# Tuning a nanobody against an HxlR family regulator

An arginine on a loop of the target, an HxlR family transcriptional regulator from Thiothrix eikelboomii, forms salt bridges with both CDR1 and CDR3 of the starting nanobody. The site around it includes helices, strands and a loop with neighboring prolines. Every structure here, and every gain, loss or tie, is computed rather than measured.

Target sequence: MSPTTQSAYSQLEDVVGCKWSVSVLRAIAEGVSRPGALERHVQGISTKVLSERLRKLTSYGLLAKQVYAEVPPRTEYSLTENGQKLVRIIDQLKLLDVEIKRTET

Starting nanobody: QVQLQESGGGLVQAGGSLRLSCAASGTNVLIDGMGWYRQAPGKEREFVAAIYFDGGTKYADSVKGRFTISRDNAKNTVYLQMNSLKPEDTAVYYCAVDVYDSSDGSNYDYWGQGTQVTVSS

This is the structural model for those sequences.
Amino acid sequence: MSPTTQSAYSQLEDVVGCKWSVSVLRAIAEGVSRPGALERHVQGISTKVLSERLRKLTSYGLLAKQVYAEVPPRTEYSLTENGQKLVRIIDQLKLLDVEIKRTET
Amino acid sequence: QVQLQESGGGLVQAGGSLRLSCAASGTNVLIDGMGWYRQAPGKEREFVAAIYFDGGTKYADSVKGRFTISRDNAKNTVYLQMNSLKPEDTAVYYCAVDVYDSSDGSNYDYWGQGTQVTVSS
């Protein structure tokens, strides 16, 4: 089943429920645009997982991919409008996580 | 420091096939884009095919449908499967890669030394 046939909510669940997707989105929101710099920034992510997540986030319309075919080929990523909205939602979830942890102490 | 090892060139009859390989080796590196370029005698170097970090591909019009680019990220290797070869495909084929070096946080361009492909009629 291709990602384009998933509901938008199901796609958002795939993103929010994946720590790697969240970390990649936040790194891009901070201005990290290149695959190599993203792998360095997101500690512990594998090359395979990074490639898969970038592809999915792009297919979900959360990232824009800029490719440069000249010489040699390279890739840059940025957030779309929807990507920016999702990062803001993720920030709200982070605030809620803090509140939940406070009530457990 | 990255080293590129190209292989798979040679002489083939028209209509035949060849598979080129380009393996990138080095420590603390991530390969972003990988591509193939070619230069025939007396002509300028031209783009053949590219594959990007996420697996997206792009082809020159002259090779679409006949050539397929692929990559194996575990081996840092790019391949060019060349089918239905024509005498016009005769050229030196060069691998080019964009490499992120984690030791200094920079990207660098590397080119292979080239491999000869000759297609006889």
């Amino acid at each position: 089943m291709s990602p384009t046939t998933q509901s938008a909510y199901s796609q958002l669940e795939d993103v929010v429920g994946c720590k790697w997707s969240v970390s990649v989105l936040r790194a891009i929101a901070e201005g990290v645009s290149r695959p190599g710099a993203l792998e360095r920034h997101v500690q512990g992510i594998s090359t395979k997982v990074l490639s898969e997540r970038l592809r999915k986030l792009t297919s979900y319309g959360l990232l824009a991919k800029q490719v440069y075919a000249e010489v040699p080929p390279r890739t840059e990523y940025s957030l779309t409008e929807n990507g920016q909205k999702l990062v803001r939602i993720i920030d709200q979830l982070k605030l809620l996580d803090v509140e939940i942890k406070r009530t457990e102490t | 420091q990255v080293q590129l090892q190209e292989s798979g060139g040679g002489l083939v009859q028209a209509g035949g096939s060849l598979r080129l390989s380009c393996a990138a080796s080095g420590t603390n590196v991530l390969i972003d884009g990988m591509g193939w370029y070619r230069q025939a005698p007396g002509k300028e170097r031209e783009f053949v095919a590219a594959i990007y970090f996420d697996g997206g591909t792009k082809y020159a019009d002259s090779v679409k449908g006949r050539f397929t680019i692929s990559r194996d990220n575990a081996k840092n290797t790019v391949y060019l499967q060349m089918n239905s070869l024509k005498p016009e495909d005769t050229a030196v084929y060069y691998c080019a890669v964009d490499v992120y070096d984690s030791s200094d946080g920079s990207n660098y361009d590397y080119w292979g030394q080239g491999t000869q492909v000759t297609v006889s009629s």

That arginine is target R34. Numbering runs sequentially along each chain and follows no antibody scheme. Each trial mutates the baseline, meaning the best nanobody so far, and is compared with it.

## G33->A

G33 in CDR1 makes a backbone-to-backbone hydrogen bond with target P73. What does adding a methyl group do?

Predicted affinity is about the same, so the baseline stands. A33 rests against P73, but binder D32 trades its salt bridge with target R34 for a hydrogen bond to the target's G36 backbone. Gains and losses may cancel.

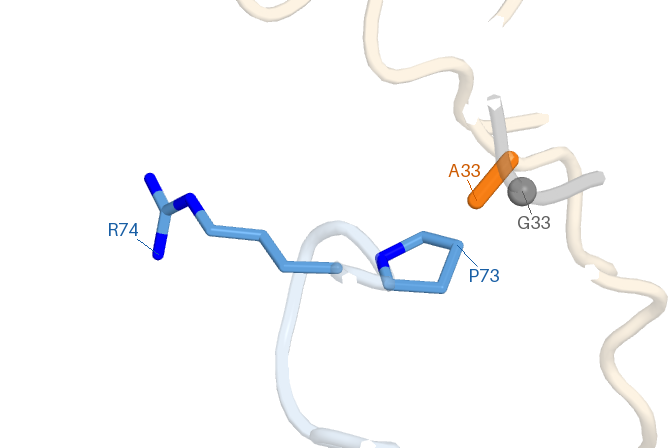
G33->A beside target P73 and R74, with the old side chain gray, the new one orange and target residues blue. Dashes in these pictures mark polar contacts in a single prediction; the text follows the consensus of the predictions, so the two can differ.

## M34->L

M34 in CDR1 only grazes target P73. Does a branched leucine make a difference?

The prediction is essentially level, and the mutation is set aside. Leucine makes just as little contact, which may explain the tie.

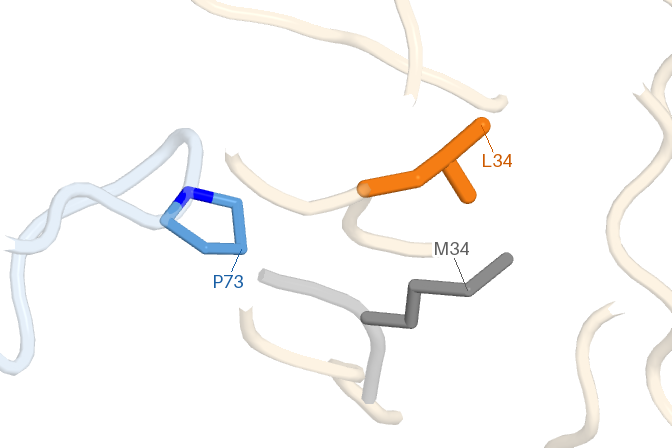
M34->L near target P73.

## L30->A

L30 in CDR1 lies against target P35, G36 and E39. What happens when it shrinks to alanine?

The mutation is predicted to weaken binding. No reliable pose emerges, but a methyl group probably covers less of this helical patch than leucine does.

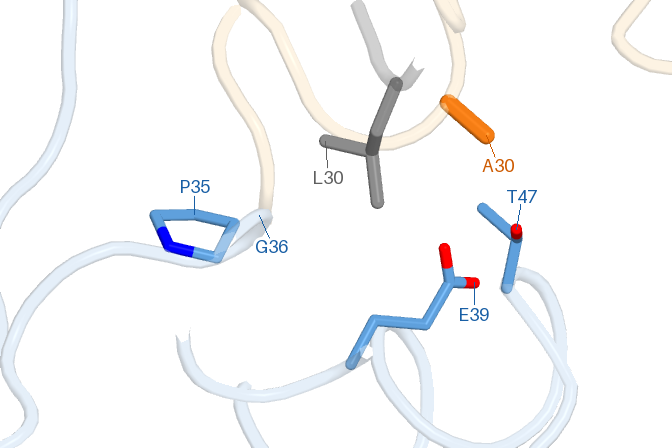
L30->A, overlaid on the earlier pose, with target P35, G36, E39 and T47.

## L30->N and N107->E

The same leucine on that helical patch becomes asparagine, while N107 in CDR3, which brushes target R34, becomes glutamate. How does the more polar pair fare?

It comes out behind in the prediction, with no dependable pose. Losing hydrophobic contact at position 30 would fit the alanine result, though either mutation could be responsible.

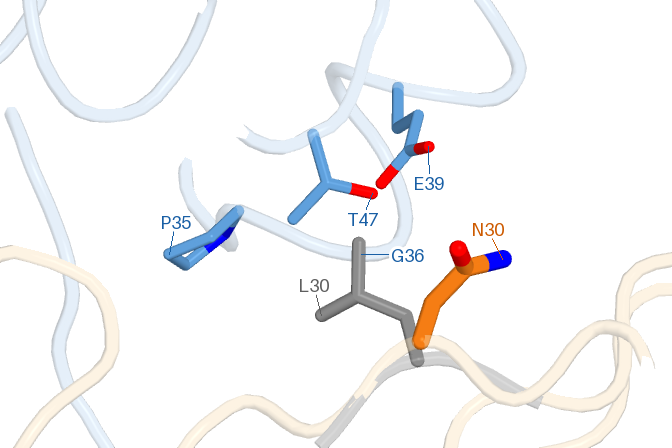
L30->N with target P35, G36, E39 and T47.

## D32->F

D32 in CDR1 forms a salt bridge with target R34, hydrogen bonds to T75 and touches P35 and R74. Can phenylalanine take its place?

Predicted affinity is lower. The variant cannot be placed confidently, but a bulky ring without charge or hydrogen-bonding groups plausibly suits these polar neighbors poorly.

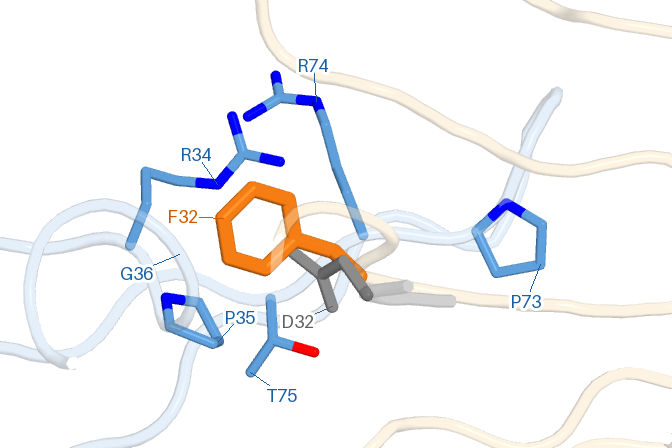
D32->F, overlaid on the earlier pose, with target R34, P35, R74 and T75.

## S102->R

S102 in CDR3 makes only faint contact with target R40. What comes of putting a long, positive side chain here?

The variant is predicted to bind far more tightly and becomes the baseline. R102 forms a salt bridge with target E39 and a hydrogen bond with T47, while its backbone bonds to R40. Arginine apparently has the reach and charge to use an acidic partner that serine leaves free.

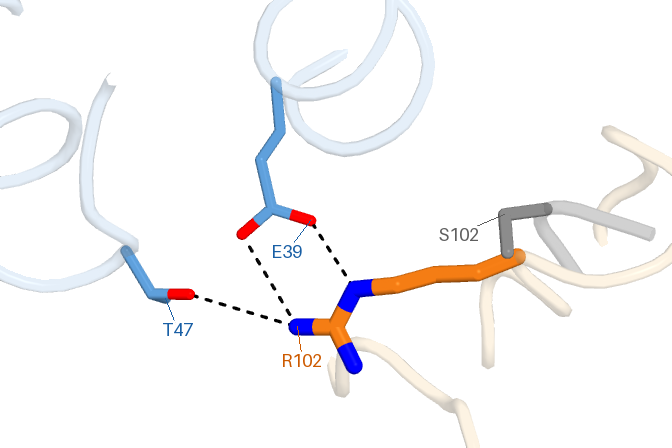
S102->R with target E39 and T47.

## G33->A and M34->L

With R102 in place, binder G33 and M34 both barely reach target P73. What do alanine and leucine do together?

Predicted affinity is higher, and both join R102 in the baseline. A33 settles against P73 while L34 stays marginal. Binder D32 swaps its salt bridge with target R34 for a bond to the G36 backbone, and binder Y52 and N73 gain contact with target T75 and T47, respectively. The interface may fit better after this shift. Each mutation was neutral earlier, so the gain could depend on their pairing, on R102, or on both.

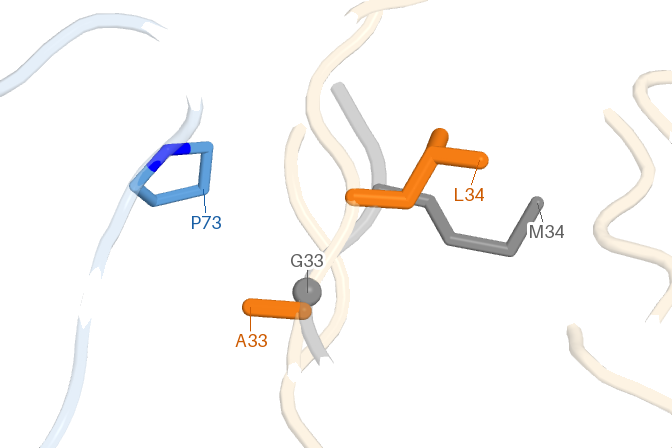
G33->A and M34->L beside target P73.

## L34->I

Binder L34 hardly meets target P73. Does it matter where its side chain branches?

Isoleucine is expected to hurt. Its own contact is equally faint, but the contacts just gained by binder D32, Y52 and N73 disappear. Branching nearer the backbone may alter how CDR1 sits.

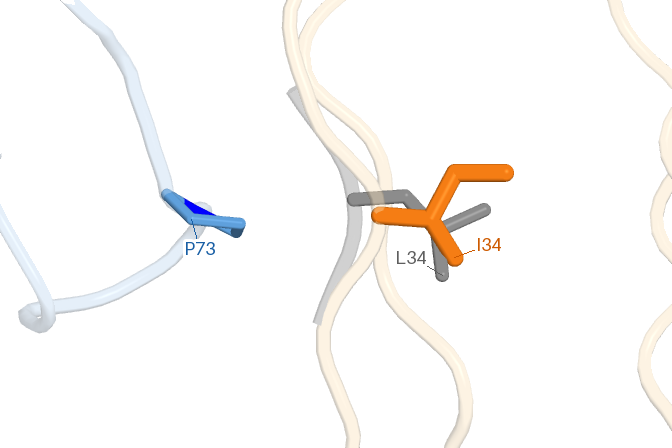
L34->I near target P73.

## Y100->F

Y100 in CDR3 lies across target G36, A37 and R40. What follows from removing its hydroxyl?

Predicted affinity is far lower. F100 touches the same residues, so its contacts do not explain the drop. Binder Y52 loses target T75 and binder N73 loses target T47, hinting at a wider shift.

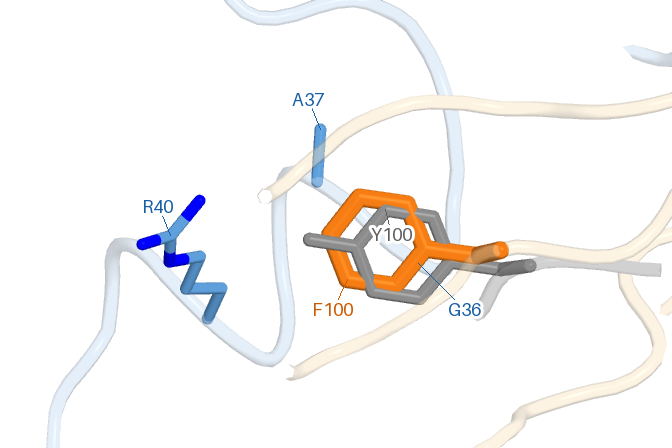
Y100->F with target G36, A37 and R40.

## D32->I and G56->Y

Binder D32 now touches target P35 and bonds to the G36 backbone, while G56 in CDR2 skims target K65. How do isoleucine and tyrosine fare in their places?

The pair comes out far behind in the prediction and yields no trustworthy pose. Isoleucine cannot supply aspartate's hydrogen bond, and tyrosine may crowd CDR2, but this trial cannot separate the effects.

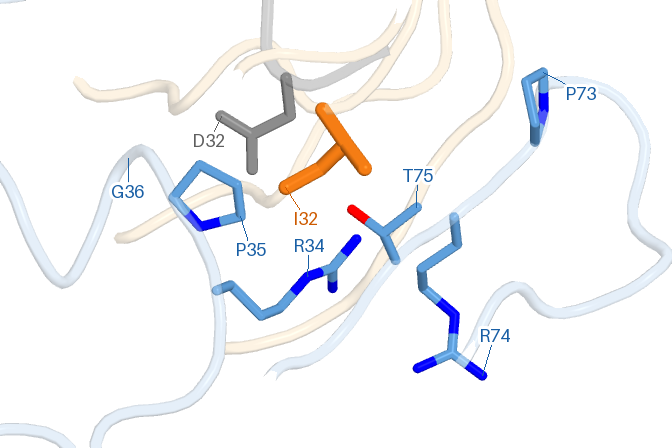
D32->I, overlaid on the earlier pose, with target R34, P35, G36 and T75.

## D98->M and N107->R

In CDR3, D98 forms a salt bridge with target R34 and touches P72, while binder N107 rests against R34. What do methionine and arginine bring?

They are predicted to weaken binding greatly. M98 keeps the P72 contact without the salt bridge, and R107 sits close to target R34 and R74. Trading attraction for repulsion is the likely cause, though each mutation's share is unknown.

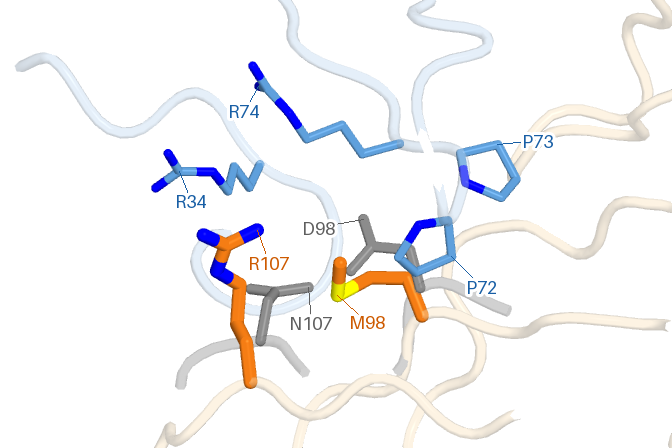
D98->M and N107->R with target R34, P72, P73 and R74.

## D32->I

What if isoleucine alone replaces binder D32, which contacts target P35 and the G36 backbone?

The variant is predicted to bind far more weakly, so this mutation needs no help from G56->Y to cause a large loss. I32 still touches P35, but the hydrogen bond is gone, and binder Y100 loses target A37 and R40. Aspartate may help position the neighboring loop too.

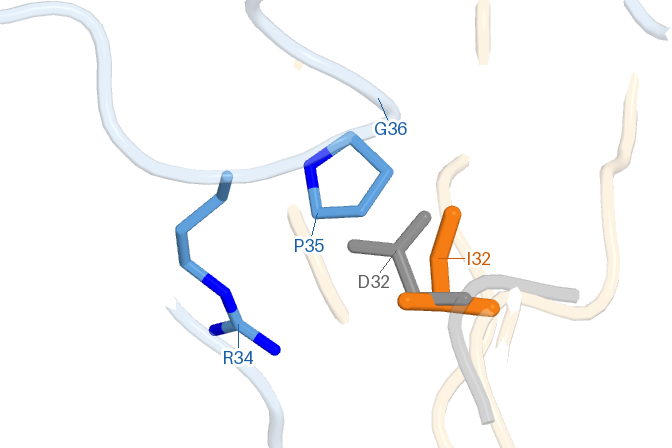
D32->I with target R34, P35 and G36.

## L34->M and Y52->F

Binder L34, barely in contact with target P73, reverts to methionine. Y52 in CDR2, which lies against target V67, P73 and T75, loses its hydroxyl. How do these conservative swaps add up?

Predicted affinity is much lower. F52 retains V67 and P73 but loses T75, and M34 remains peripheral. The hydroxyl may help seat the ring against the target's strands, although the reversion could also contribute.

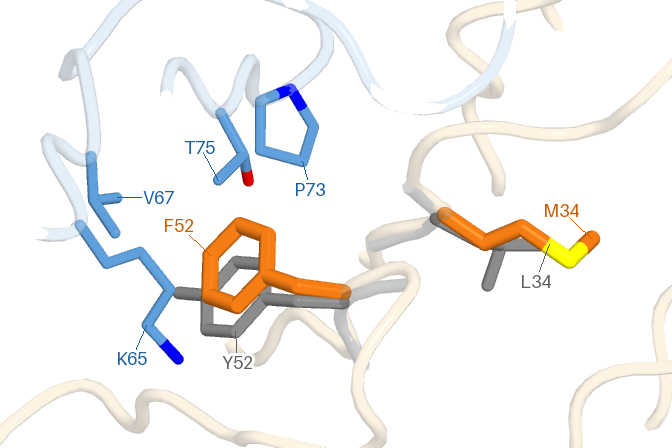
Y52->F and L34->M with target K65, V67, P73 and T75.

## F53->P and D54->G

In CDR2, F53 nestles among target P35, T47, L50, S51 and L54, its backbone bonded to S51. Binder D54 forms a salt bridge with target K65, bonds to Y77 and touches R55. What happens with proline and glycine here?

The pair is expected to hurt badly, and its pose is uncertain. Proline lacks both the aromatic ring and a backbone NH, while glycine removes the acid, so packing and polar contacts probably suffer together.

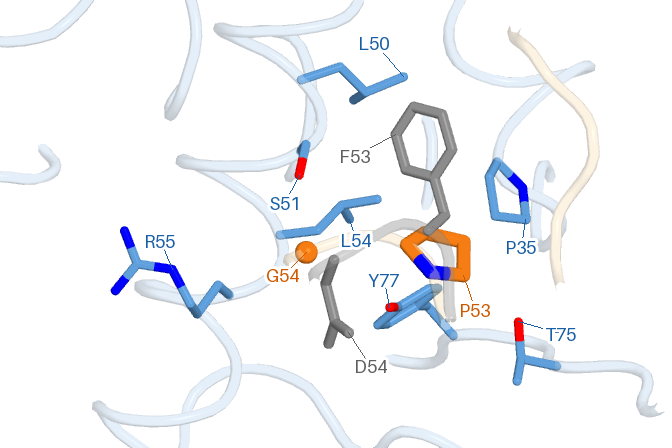
F53->P and D54->G, overlaid on the earlier pose, with target P35, L50, S51, L54, R55 and Y77.

## Y100->W

Binder Y100 covers target G36, A37 and R40. How does a larger aromatic ring compare?

Tryptophan comes out behind in the prediction. It covers the same residues while, as with phenylalanine, binder Y52 and N73 lose contacts. Tyrosine's particular shape and polar tip may matter, but the contacts do not establish why.

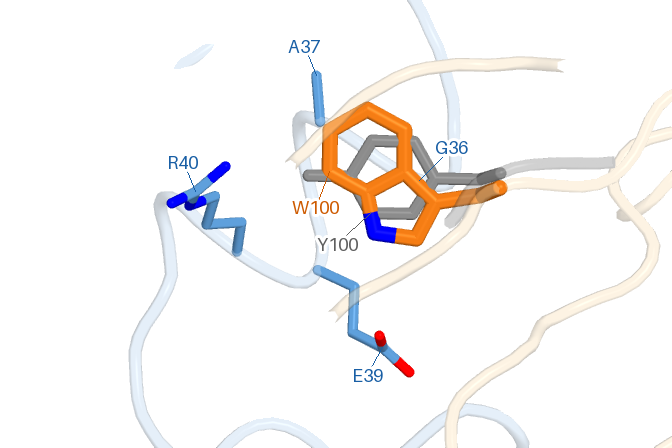
Y100->W with target G36, A37, E39 and R40.

## D32->W and Y100->V

Binder D32 meets target P35 and G36, and binder Y100 meets target G36, A37 and R40. What if the first grows to tryptophan while the second shrinks to valine?

Predicted affinity is far lower, with no credible pose to inspect. Losing both the aspartate's hydrogen bond and the tyrosine's broad face is a plausible reason, consistent with the single mutations at these positions.

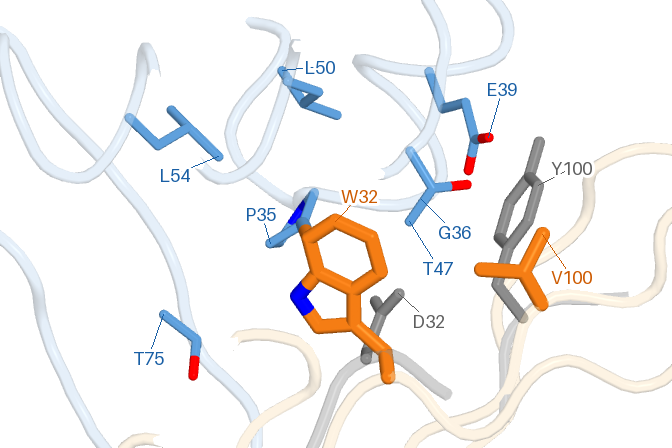
D32->W and Y100->V with target P35, G36, E39, T47 and T75.

## R102->L

Binder R102 pairs with target E39 in a salt bridge. Can hydrophobic leucine serve here?

It is predicted to weaken binding sharply. L102 makes a backbone hydrogen bond to target R40 but cannot pair with E39. With serine also far behind arginine, a long, positive side chain looks like the important feature.

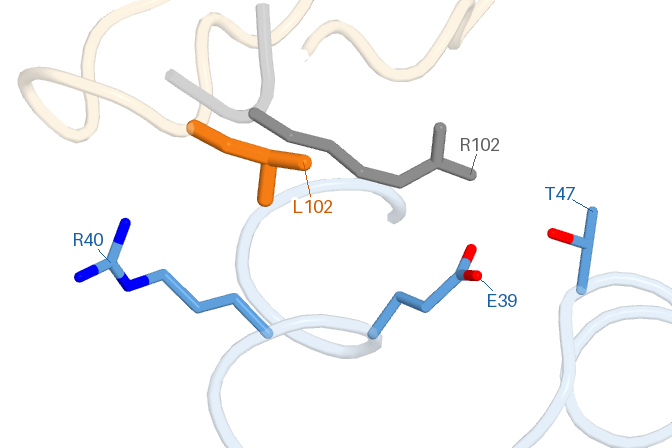
R102->L with target E39, R40 and T47.

## L34->M and D98->N

Binder L34, at the fringe of target P73, becomes methionine. Binder D98, which pairs with target R34 and touches P72, becomes its neutral amide. What is the effect?

The variant is predicted to bind more weakly. N98 hydrogen bonds to R34 and touches target R74, while M34 stays marginal. A neutral bond may be a poorer substitute for the charge pair, but binder D32 regains its own bridge to R34, and the reversion also clouds the comparison.

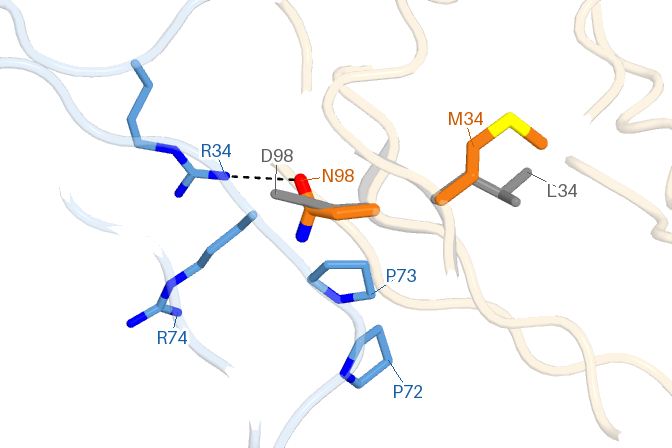
D98->N and L34->M with target R34, P72, P73 and R74.

## D32->P

Binder D32 sits against target P35 and bonds to the G36 backbone. What does a rigid proline do here?

It comes out far behind in the prediction, without a reliable pose. Proline may distort CDR1, and like the other replacements tried here it lacks aspartate's compact acidic group.

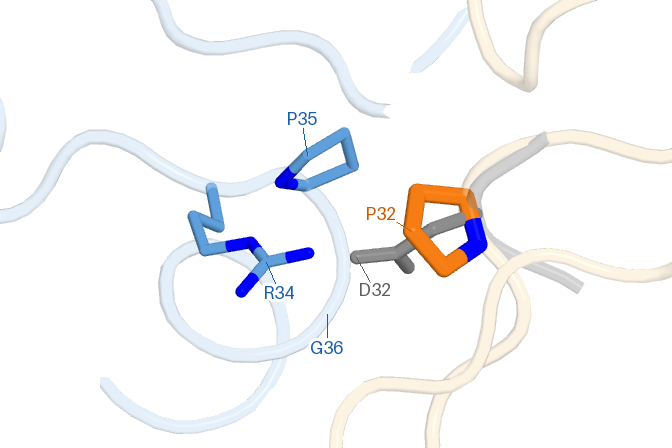
D32->P, overlaid on the earlier pose, with target R34, P35 and G36.

## The resulting design

The best design overall carries G33->A, M34->L and S102->R. Its predicted affinity is far higher than that of the starting nanobody, and its interface is modelled with moderate confidence.

Final nanobody: QVQLQESGGGLVQAGGSLRLSCAASGTNVLIDALGWYRQAPGKEREFVAAIYFDGGTKYADSVKGRFTISRDNAKNTVYLQMNSLKPEDTAVYYCAVDVYDRSDGSNYDYWGQGTQVTVSS

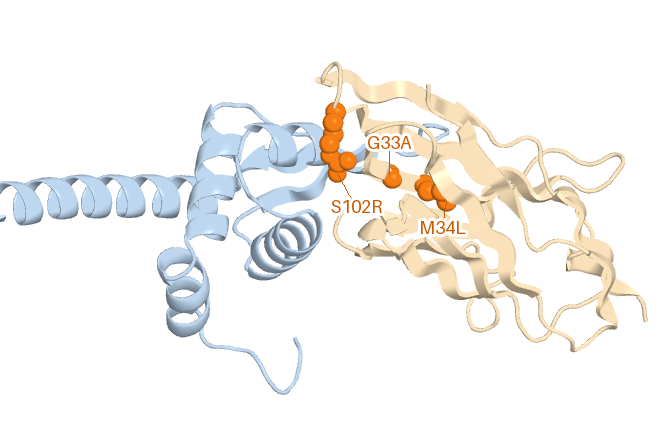
The whole final complex, with the target pale blue, the binder pale orange and the side chains from G33->A, M34->L and S102->R as orange spheres.

## What this target wants from a binder

The predictions favor matched charges: arginine at binder position 102 for target E39, and aspartates at 98 and 54 for target R34 and K65. The evidence is cleanest at 102, since 98 and 54 change only in pairs. They also favor aspartate at binder 32, which can hydrogen bond to the target backbone even without a salt bridge.

Binder aromatics supply much of the modelled packing. Y100 covers target G36, A37 and R40, and is preferred to both phenylalanine and tryptophan. On evidence from paired mutations, binder Y52 suits the strand surface at target V67 and T75, and binder F53 suits the hydrophobic patch around target L50 and L54. In CDR1, the predictions favor leucine at 30 and, alongside R102, alanine at 33 together with leucine at 34.

They argue against hydrophobic side chains or proline at binder 32, trimming 30, isoleucine at 34, stripping the side chains from 53 and 54, and probably positive charge near target R34 and R74.